# A nanobody against cytochrome b-c1 complex subunit 7

The surface that this nanobody covered on cytochrome b-c1 complex subunit 7, from Stramenopiles, was mostly helical, with a few loop residues. It mixed aliphatic and aromatic side chains with polar and charged ones. Every structure and every effect on binding described here came from computation rather than experiment.

Target sequence: MIGALAKLYQRQVGKSLRQLGLRYDDALVEVAEVNKAVSWLGKEEKVARQRRLVRASDLSFKRAYLPEDIQAIQEPMNFYLDDKVEEVRKLGDERNKLTKW

Starting nanobody: QVQLAESGGGLVQAGGSLRLSCAASGRNFILLIMGWFRQAPGKERDFVAGIMISGGITYYADSVKGRFTITRDNYKNTLYLQMDSLKPEDTAVYYCKGLVIDYYTGDLYDVWGQGTLVTVSS

In silico complex, binder last:
Amino acid sequence: MIGALAKLYQRQVGKSLRQLGLRYDDALVEVAEVNKAVSWLGKEEKVARQRRLVRASDLSFKRAYLPEDIQAIQEPMNFYLDDKVEEVRKLGDERNKLTKW
Amino acid sequence: QVQLAESGGGLVQAGGSLRLSCAASGRNFILLIMGWFRQAPGKERDFVAGIMISGGITYYADSVKGRFTITRDNYKNTLYLQMDSLKPEDTAVYYCKGLVIDYYTGDLYDVWGQGTLVTVSS
């Protein structure tokens, strides 16, 4: 129930993400875990992510949206960081156990 | 509901420095971009600097490049504007702006702070 409701809300924000050409994971708050997960992306994935971010900021500055045909092919619900963020958390937990005696 | 609160304004001599802060508070929003605008008496509100929250991409008006630096603390959800080498022409009310998505409706909208006065004397 809670997970399904959270996914429903993620989809509601998808319309605005499409307008700016963003994925949901592009908009995660860049705290240490997220930054580490981003560092694990392949080089091409990092470049594509950066290009999406630059495009979204430019659109926002111009107060414009992507053309509708381009919005339609966006992937706002491509959660490309989910597994990596979870792996960062697991490695952090193991590190803390090893250093705390 | 999102709220923005500016602080750090005041009176400073030309050549001096000030640091403005803007704290974002509230729940159920995704913050995409924050920025600073300023309005001098009798003029329209002008863009000063902006930052894309993800990726740390920054933008500056030509009139402030090299003198002002925009930064953000992701843990405190706070935007900063470091203003160096201030000139009398920088005198204005400085406003913080956020571009947000409402988490429940998905609506994209702007939020503004109330402004903080910066006065630069010669």

Numbering runs sequentially along each chain, not by an antibody scheme. Each trial made substitutions in the running best, initially the starting nanobody, and was compared with it.

## Trial 1: S54P

S54P was predicted to stabilize the complex and was carried forward. In CDR2, Ser54 had hydrogen-bonded to the backbone of target Asp26 and Leu28. Proline gave up those bonds, lay against target Asp26 and Ala27, and kept the contact with Leu53. Its ring may have repaid the loss through closer packing and a stiffer loop.

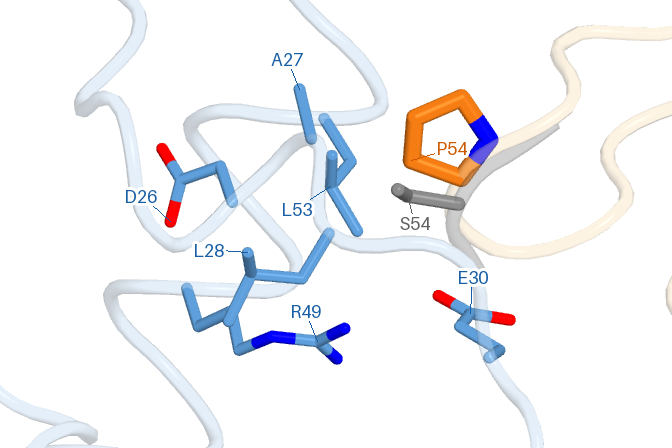
S54P, with the old side chain gray, the new one orange and target residues, including Asp26, Ala27 and Leu53, blue. In every panel, a dashed line is a polar contact in that particular model; a bond that most other predictions lack is treated as absent in the text.

## Trial 2: P54L, G55N and L108F

Together, P54L, G55N and L108F were predicted to destabilize the complex greatly. Pro54 had rested on target Asp26, Ala27 and Leu53, the Gly55 backbone had bonded to target Glu30, and CDR3 Leu108 had touched target Leu20. The larger replacements may have crowded the interface, but the variant could not be placed reliably.

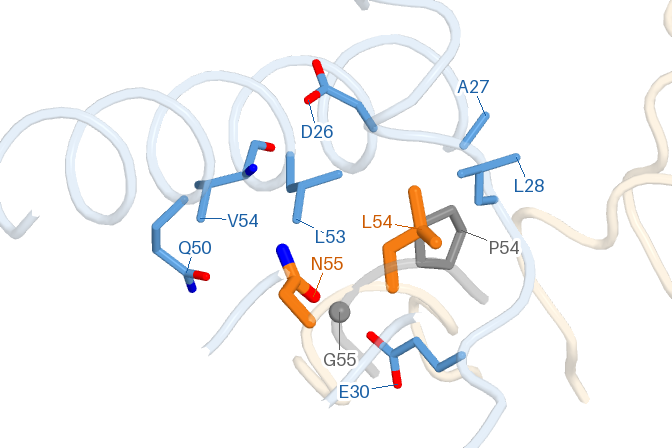
P54L and G55N near target Asp26, Glu30 and Leu53.

## Trial 3: I57E, Y103R and Y104E

Strong destabilization was predicted for I57E, Y103R and Y104E. Charges replaced CDR2 Ile57, which had met target Leu53 and Val54, and the CDR3 tyrosines beside target Tyr9. Desolvating charges against such surfaces is costly, although no dependable structure emerged to support that explanation.

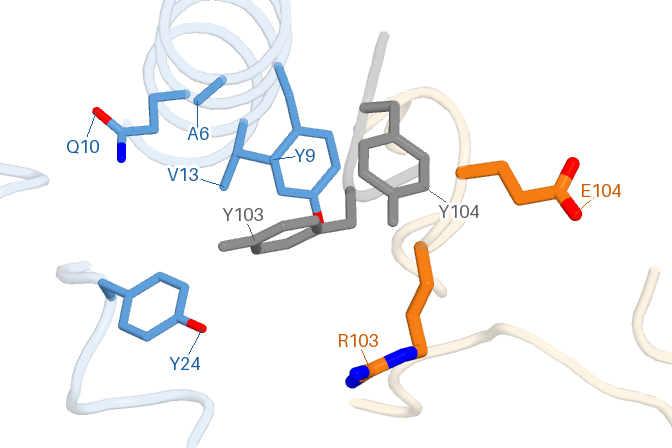
Y103R and Y104E near target Tyr9 and Tyr24.

## Trial 4: L99S, Y103M and D107S

The CDR3 substitutions L99S, Y103M and D107S were predicted to destabilize the complex. Methionine touched target Val13 in place of Tyr9 and Tyr24. Binder positions 99 and 107 still only grazed target Ser60 and Ser16, respectively. Lost aromatic packing may have contributed.

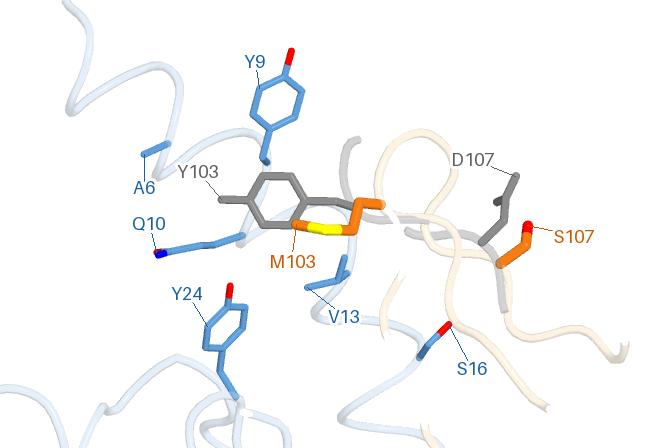
Y103M and D107S with target Tyr9, Val13, Ser16 and Tyr24.

## Trial 5: Y103S, Y104L and L108Y

Combining Y103S, Y104L and L108Y destabilized the predicted complex. Tyr108 kept target Leu20, reached Tyr65 and hydrogen-bonded to Ser60, while binder Leu104 stayed on target Tyr9. However, Ser103 lost the tyrosine's packing, binder Ile30 and Ile101 left target Val13, and binder Leu32 left target Leu22. These nonpolar losses may have outweighed the gains.

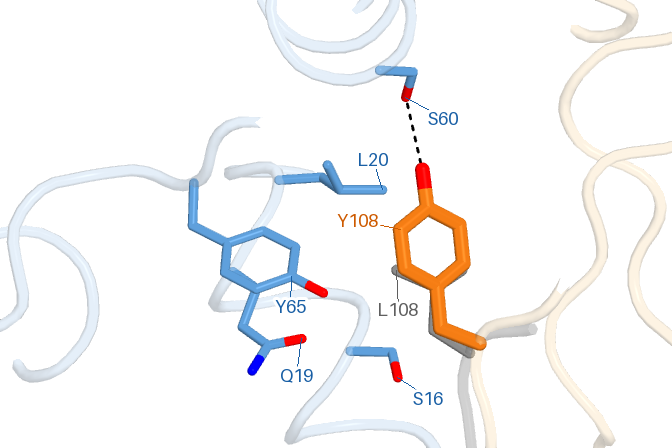
L108Y with target Leu20, Ser60 and Tyr65.

## Trial 6: I33T, M34L and I57Y

I33T, M34L and I57Y were predicted to stabilize the complex, and all entered the running best. In CDR1, Ile33 had scarcely reached target Ser60, whereas threonine hydrogen-bonded to it and packed against both it and Phe61. Leu34 only brushed target Phe61. Tyr57 lay on target Gln50 and Leu53, and binder Lys97 gained a bond to the target's Ser60 backbone. Threonine's hydroxyl and methyl plausibly suited this mixed patch, though no substitution was tested alone.

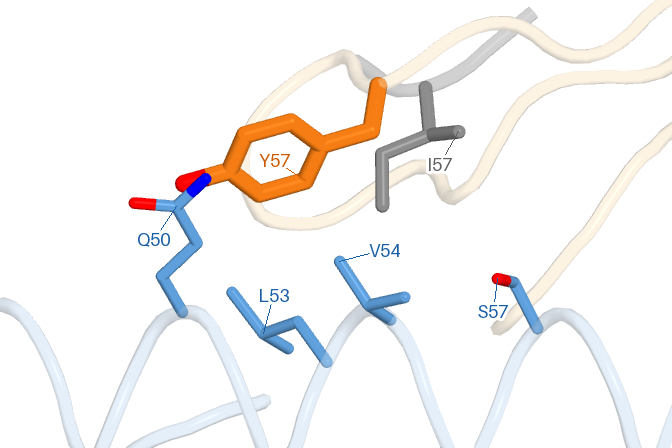
I57Y with target Gln50, Leu53 and Val54.

## Trial 7: I30N, L34F and I53V

With I30N, L34F and I53V, the complex was predicted to be much less stable. In CDR1, position 30 exchanged packing on target Val13 for a bond to the Ala27 backbone. Phe34 and Val53 remained marginal, while binder Leu32 and Met52 both lost target Leu22. The new bond apparently did not compensate for the disturbed packing.

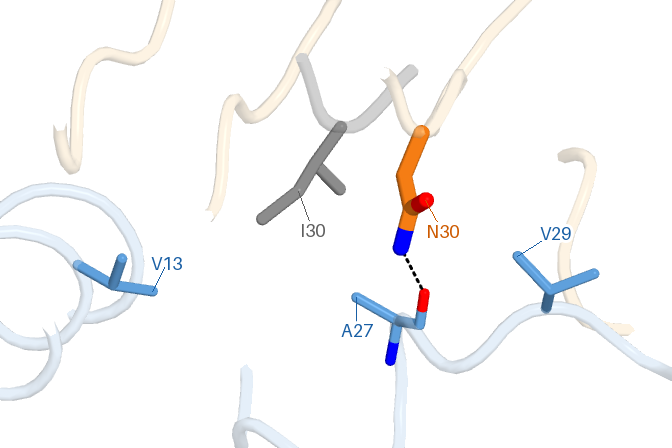
I30N with target Val13, Ala27 and Val29.

## Trial 8: P54A, L99D and Y103I

P54A, L99D and Y103I were predicted to destabilize the complex severely. Ala54 kept target Leu53 but lost Asp26, and Ile103 barely reached target Tyr9. Leu99, by now packed against target Leu20 and Ser60, gave way to an aspartate that hydrogen-bonded to Ser60. A carboxylate may have been costly in that partly nonpolar site.

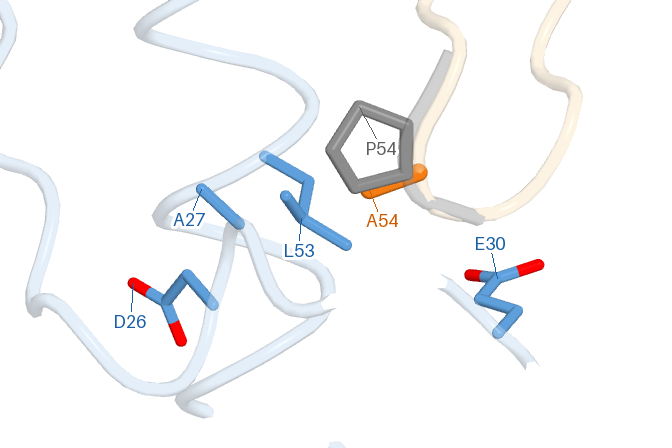
P54A with target Asp26 and Leu53.

## Trial 9: Y59S and D107N

The pair Y59S and D107N was predicted to stabilize the complex and was retained. In CDR2, Ser59 kept contact with target Phe61 but surrendered the tyrosine's bond and packing with Ser57. Asp107 had only skimmed target Ser16, whereas asparagine hydrogen-bonded to target Gln12. The backbones of binder Tyr103 and Leu108 gained bonds to target Tyr9 and Ser16, respectively. CDR3 may thus have settled better along the helix, despite losing some packing.

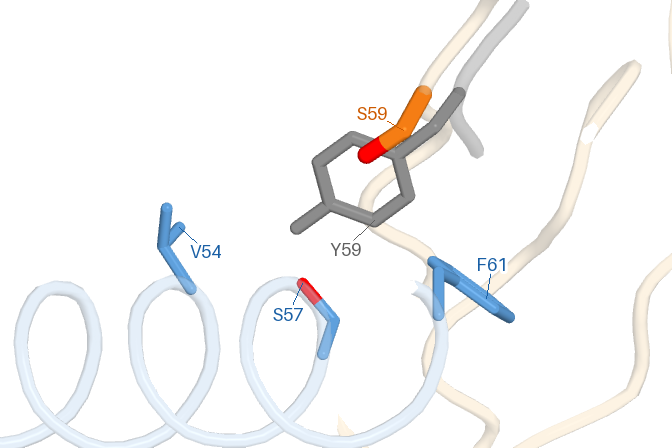
Y59S with target Ser57 and Phe61.

## Trial 10: L31E, M52V and G106H

A large destabilization was predicted for L31E, M52V and G106H, and the binding arrangement was uncertain. CDR1 Leu31 had lacked a steady partner, but CDR2 Met52 had nestled among target Leu22, Leu53, Ala56 and Ser57, and the Gly106 backbone had bonded to target Ser16. Valine may have been too short, or histidine too bulky.

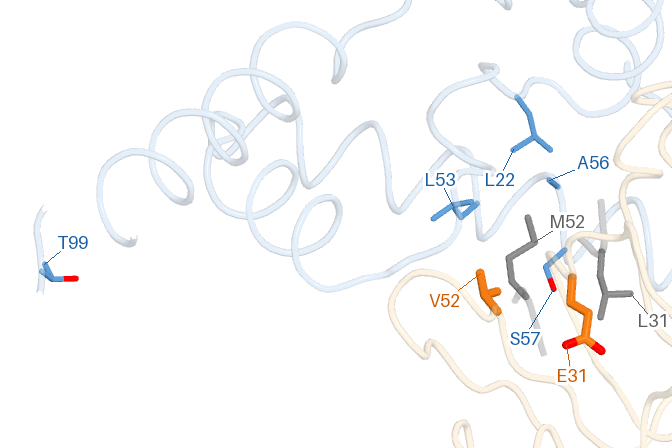
M52V and L31E with target Leu22, Leu53, Ala56 and Thr99.

## Trial 11: R27Y and I53T

R27Y and I53T were predicted to destabilize the complex markedly. CDR1 position 27 had no lasting contact before or after, and CDR2 position 53 still only grazed target Glu30. Farther away, CDR3 lost its bonds to target Tyr9 and Gln12. The substituted residues' own contacts did not explain the result.

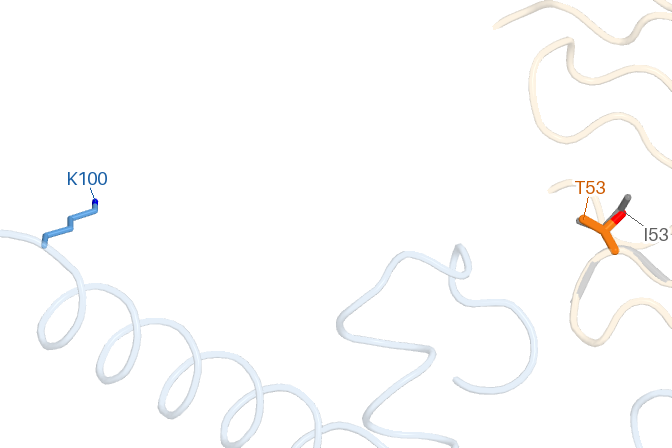
I53T with target Lys100.

## Trial 12: M52K

M52K alone was predicted to destabilize the complex greatly, leaving no trustworthy bound structure. Lysine is long and flexible like methionine, so its charge was the likelier problem in the largely nonpolar site formed by target Leu22, Leu53, Ala56 and Ser57.

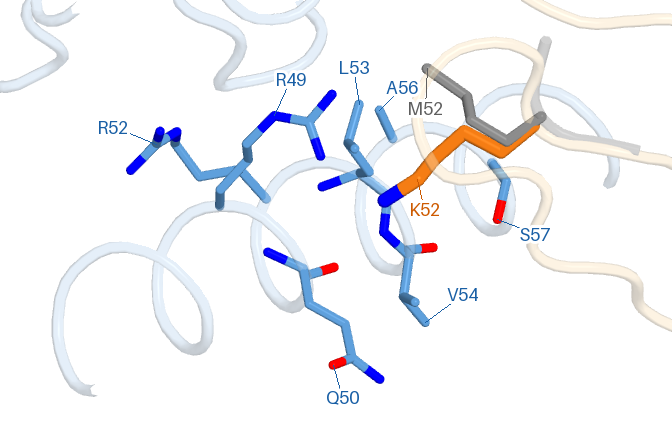
M52K laid onto the earlier design's pose, near target Leu53, Ala56 and Ser57.

## Trial 13: I51D and P54S

Predicted stability fell sharply with I51D and P54S. Asp51 in CDR2, like isoleucine, hardly touched target Phe61. Ser54 kept target Leu53 but traded Asp26 for Glu30, and binder Tyr57 lost target Gln50 and Leu53. Removing proline probably contributed, given the first trial, although the new charge may also have disturbed CDR2.

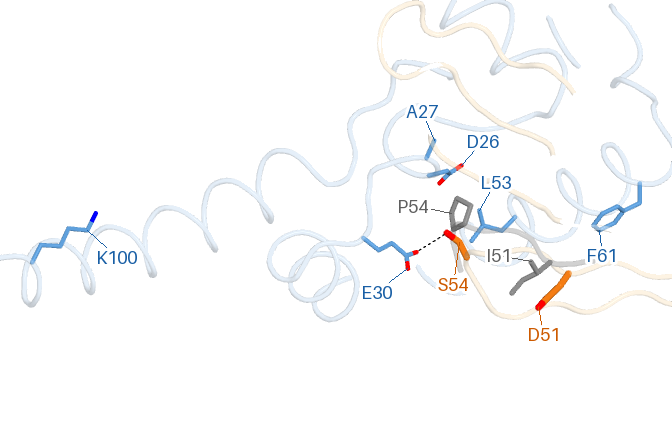
P54S and I51D with target Asp26, Glu30, Leu53 and Phe61.

## Trial 14: Y103E

Y103E was predicted to leave stability about unchanged and was not adopted. Position 103 now held target Tyr9 through a backbone hydrogen bond, which glutamate preserved. That probably explained the tolerance for so different a side chain.

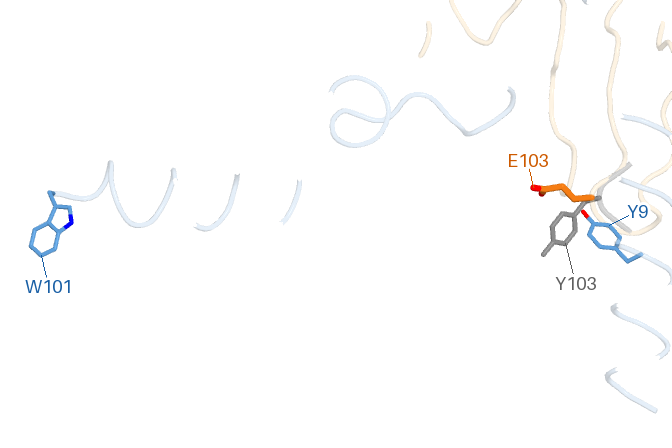
Y103E with target Tyr9 and Trp101.

## Trial 15: L31E, G106A and L108E

L31E, G106A and L108E were predicted to destabilize the complex strongly, and no reliable placement emerged. The backbones of Gly106 and Leu108 had bonded to target Ser16, with the leucine also lying across Ser16, Gln19 and Leu20. Glutamate may have suited that surface poorly, but L31E and the loss of glycine, both shared with trial 10, were also possible causes.

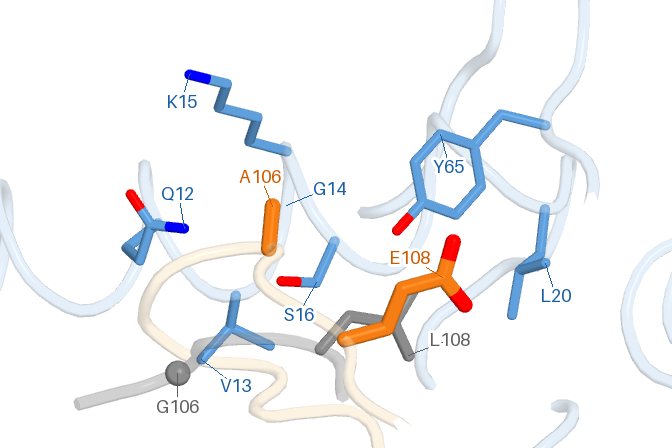
L108E and G106A laid onto the earlier design's pose, near target Ser16 and Leu20.

## Trial 16: G50N

G50N was predicted to destabilize the complex. Gly50 in CDR2 had barely met target Phe61, whereas asparagine packed against it and hydrogen-bonded to the side chain and backbone of target Ser57. Binder Thr33, however, lost its contact with that phenylalanine, suggesting that the added side chain displaced a useful neighbour.

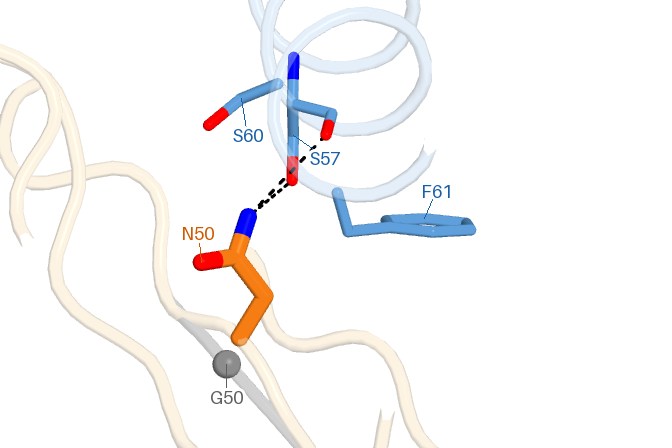
G50N with target Ser57, Ser60 and Phe61.

## Trial 17: G50A and G106Q

For G50A with G106Q, the prediction was a large destabilization, without a well-defined binding geometry. Both added side chains, one near target Phe61 and the other where the binder's backbone had bonded to target Ser16. Either site may have needed glycine's small size or conformational freedom.

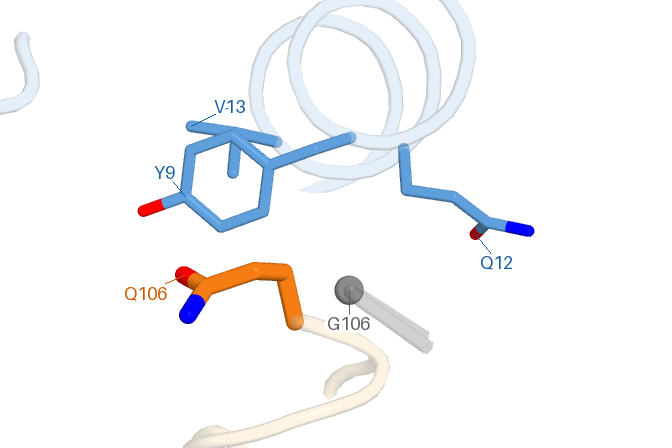
G106Q with target Tyr9, Gln12 and Val13.

## Trial 18: Y104V

Y104V made little difference to predicted stability and was not kept. Tyrosine and valine alike only brushed target Tyr9, so the ring at this CDR3 position appeared dispensable.

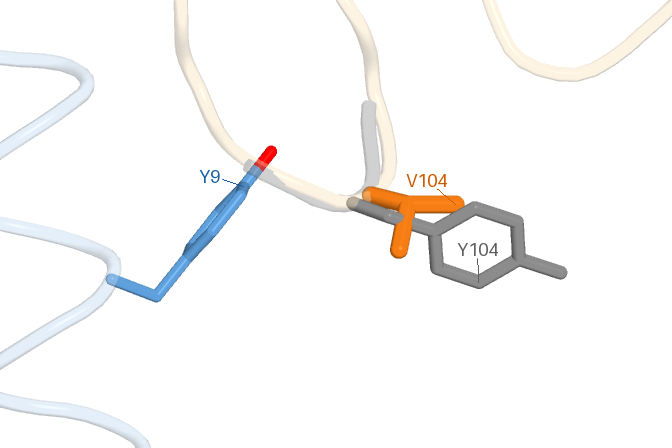
Y104V with target Tyr9.

## The resulting design

The best design, reached in trial 9, carried I33T, M34L, S54P, I57Y, Y59S and D107N. Its interface was modelled with confidence, and its complex was predicted to be far more stable than the starting one.

Final nanobody: QVQLAESGGGLVQAGGSLRLSCAASGRNFILLTLGWFRQAPGKERDFVAGIMIPGGYTSYADSVKGRFTITRDNYKNTLYLQMDSLKPEDTAVYYCKGLVIDYYTGNLYDVWGQGTLVTVSS

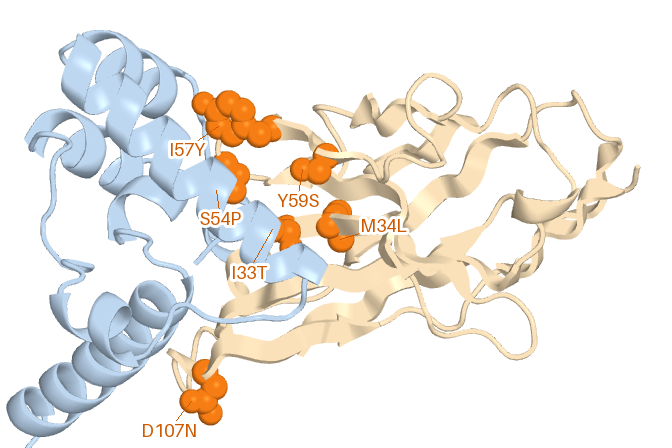
The whole final complex, with the target pale blue, the binder pale orange and side chains that differ from the start as orange spheres.

## What the predictions favored

Around target Leu22 and Leu53, the predictions favored uncharged packing from CDR2: flexible Met52, rigid Pro54 and a bulky residue such as Tyr57. Single substitutions supported the first two. At target Ser60 and Phe61, they favored the binder's small polar Thr33 and Ser59, accompanied by framework Phe37 and Phe47 and hydrogen bonds from Lys97. In CDR3, Leu99 and Leu108 covered target Leu20, while Asn107 and the loop's backbone bonded to the helix bearing target Tyr9, Gln12 and Ser16. These latter preferences rested on modelled contacts and combined substitutions.

The changes to avoid were a charge at binder position 52, probably charges at 57, 99 and 108, and added bulk at Gly50. Every replacement of Gly106 also fared badly, though none was isolated. In the final design, positions 103 and 104 each tolerated a very different side chain. Overall, the predictions favored new hydrogen bonds that left the packing around target Leu22, Leu53 and Phe61 intact.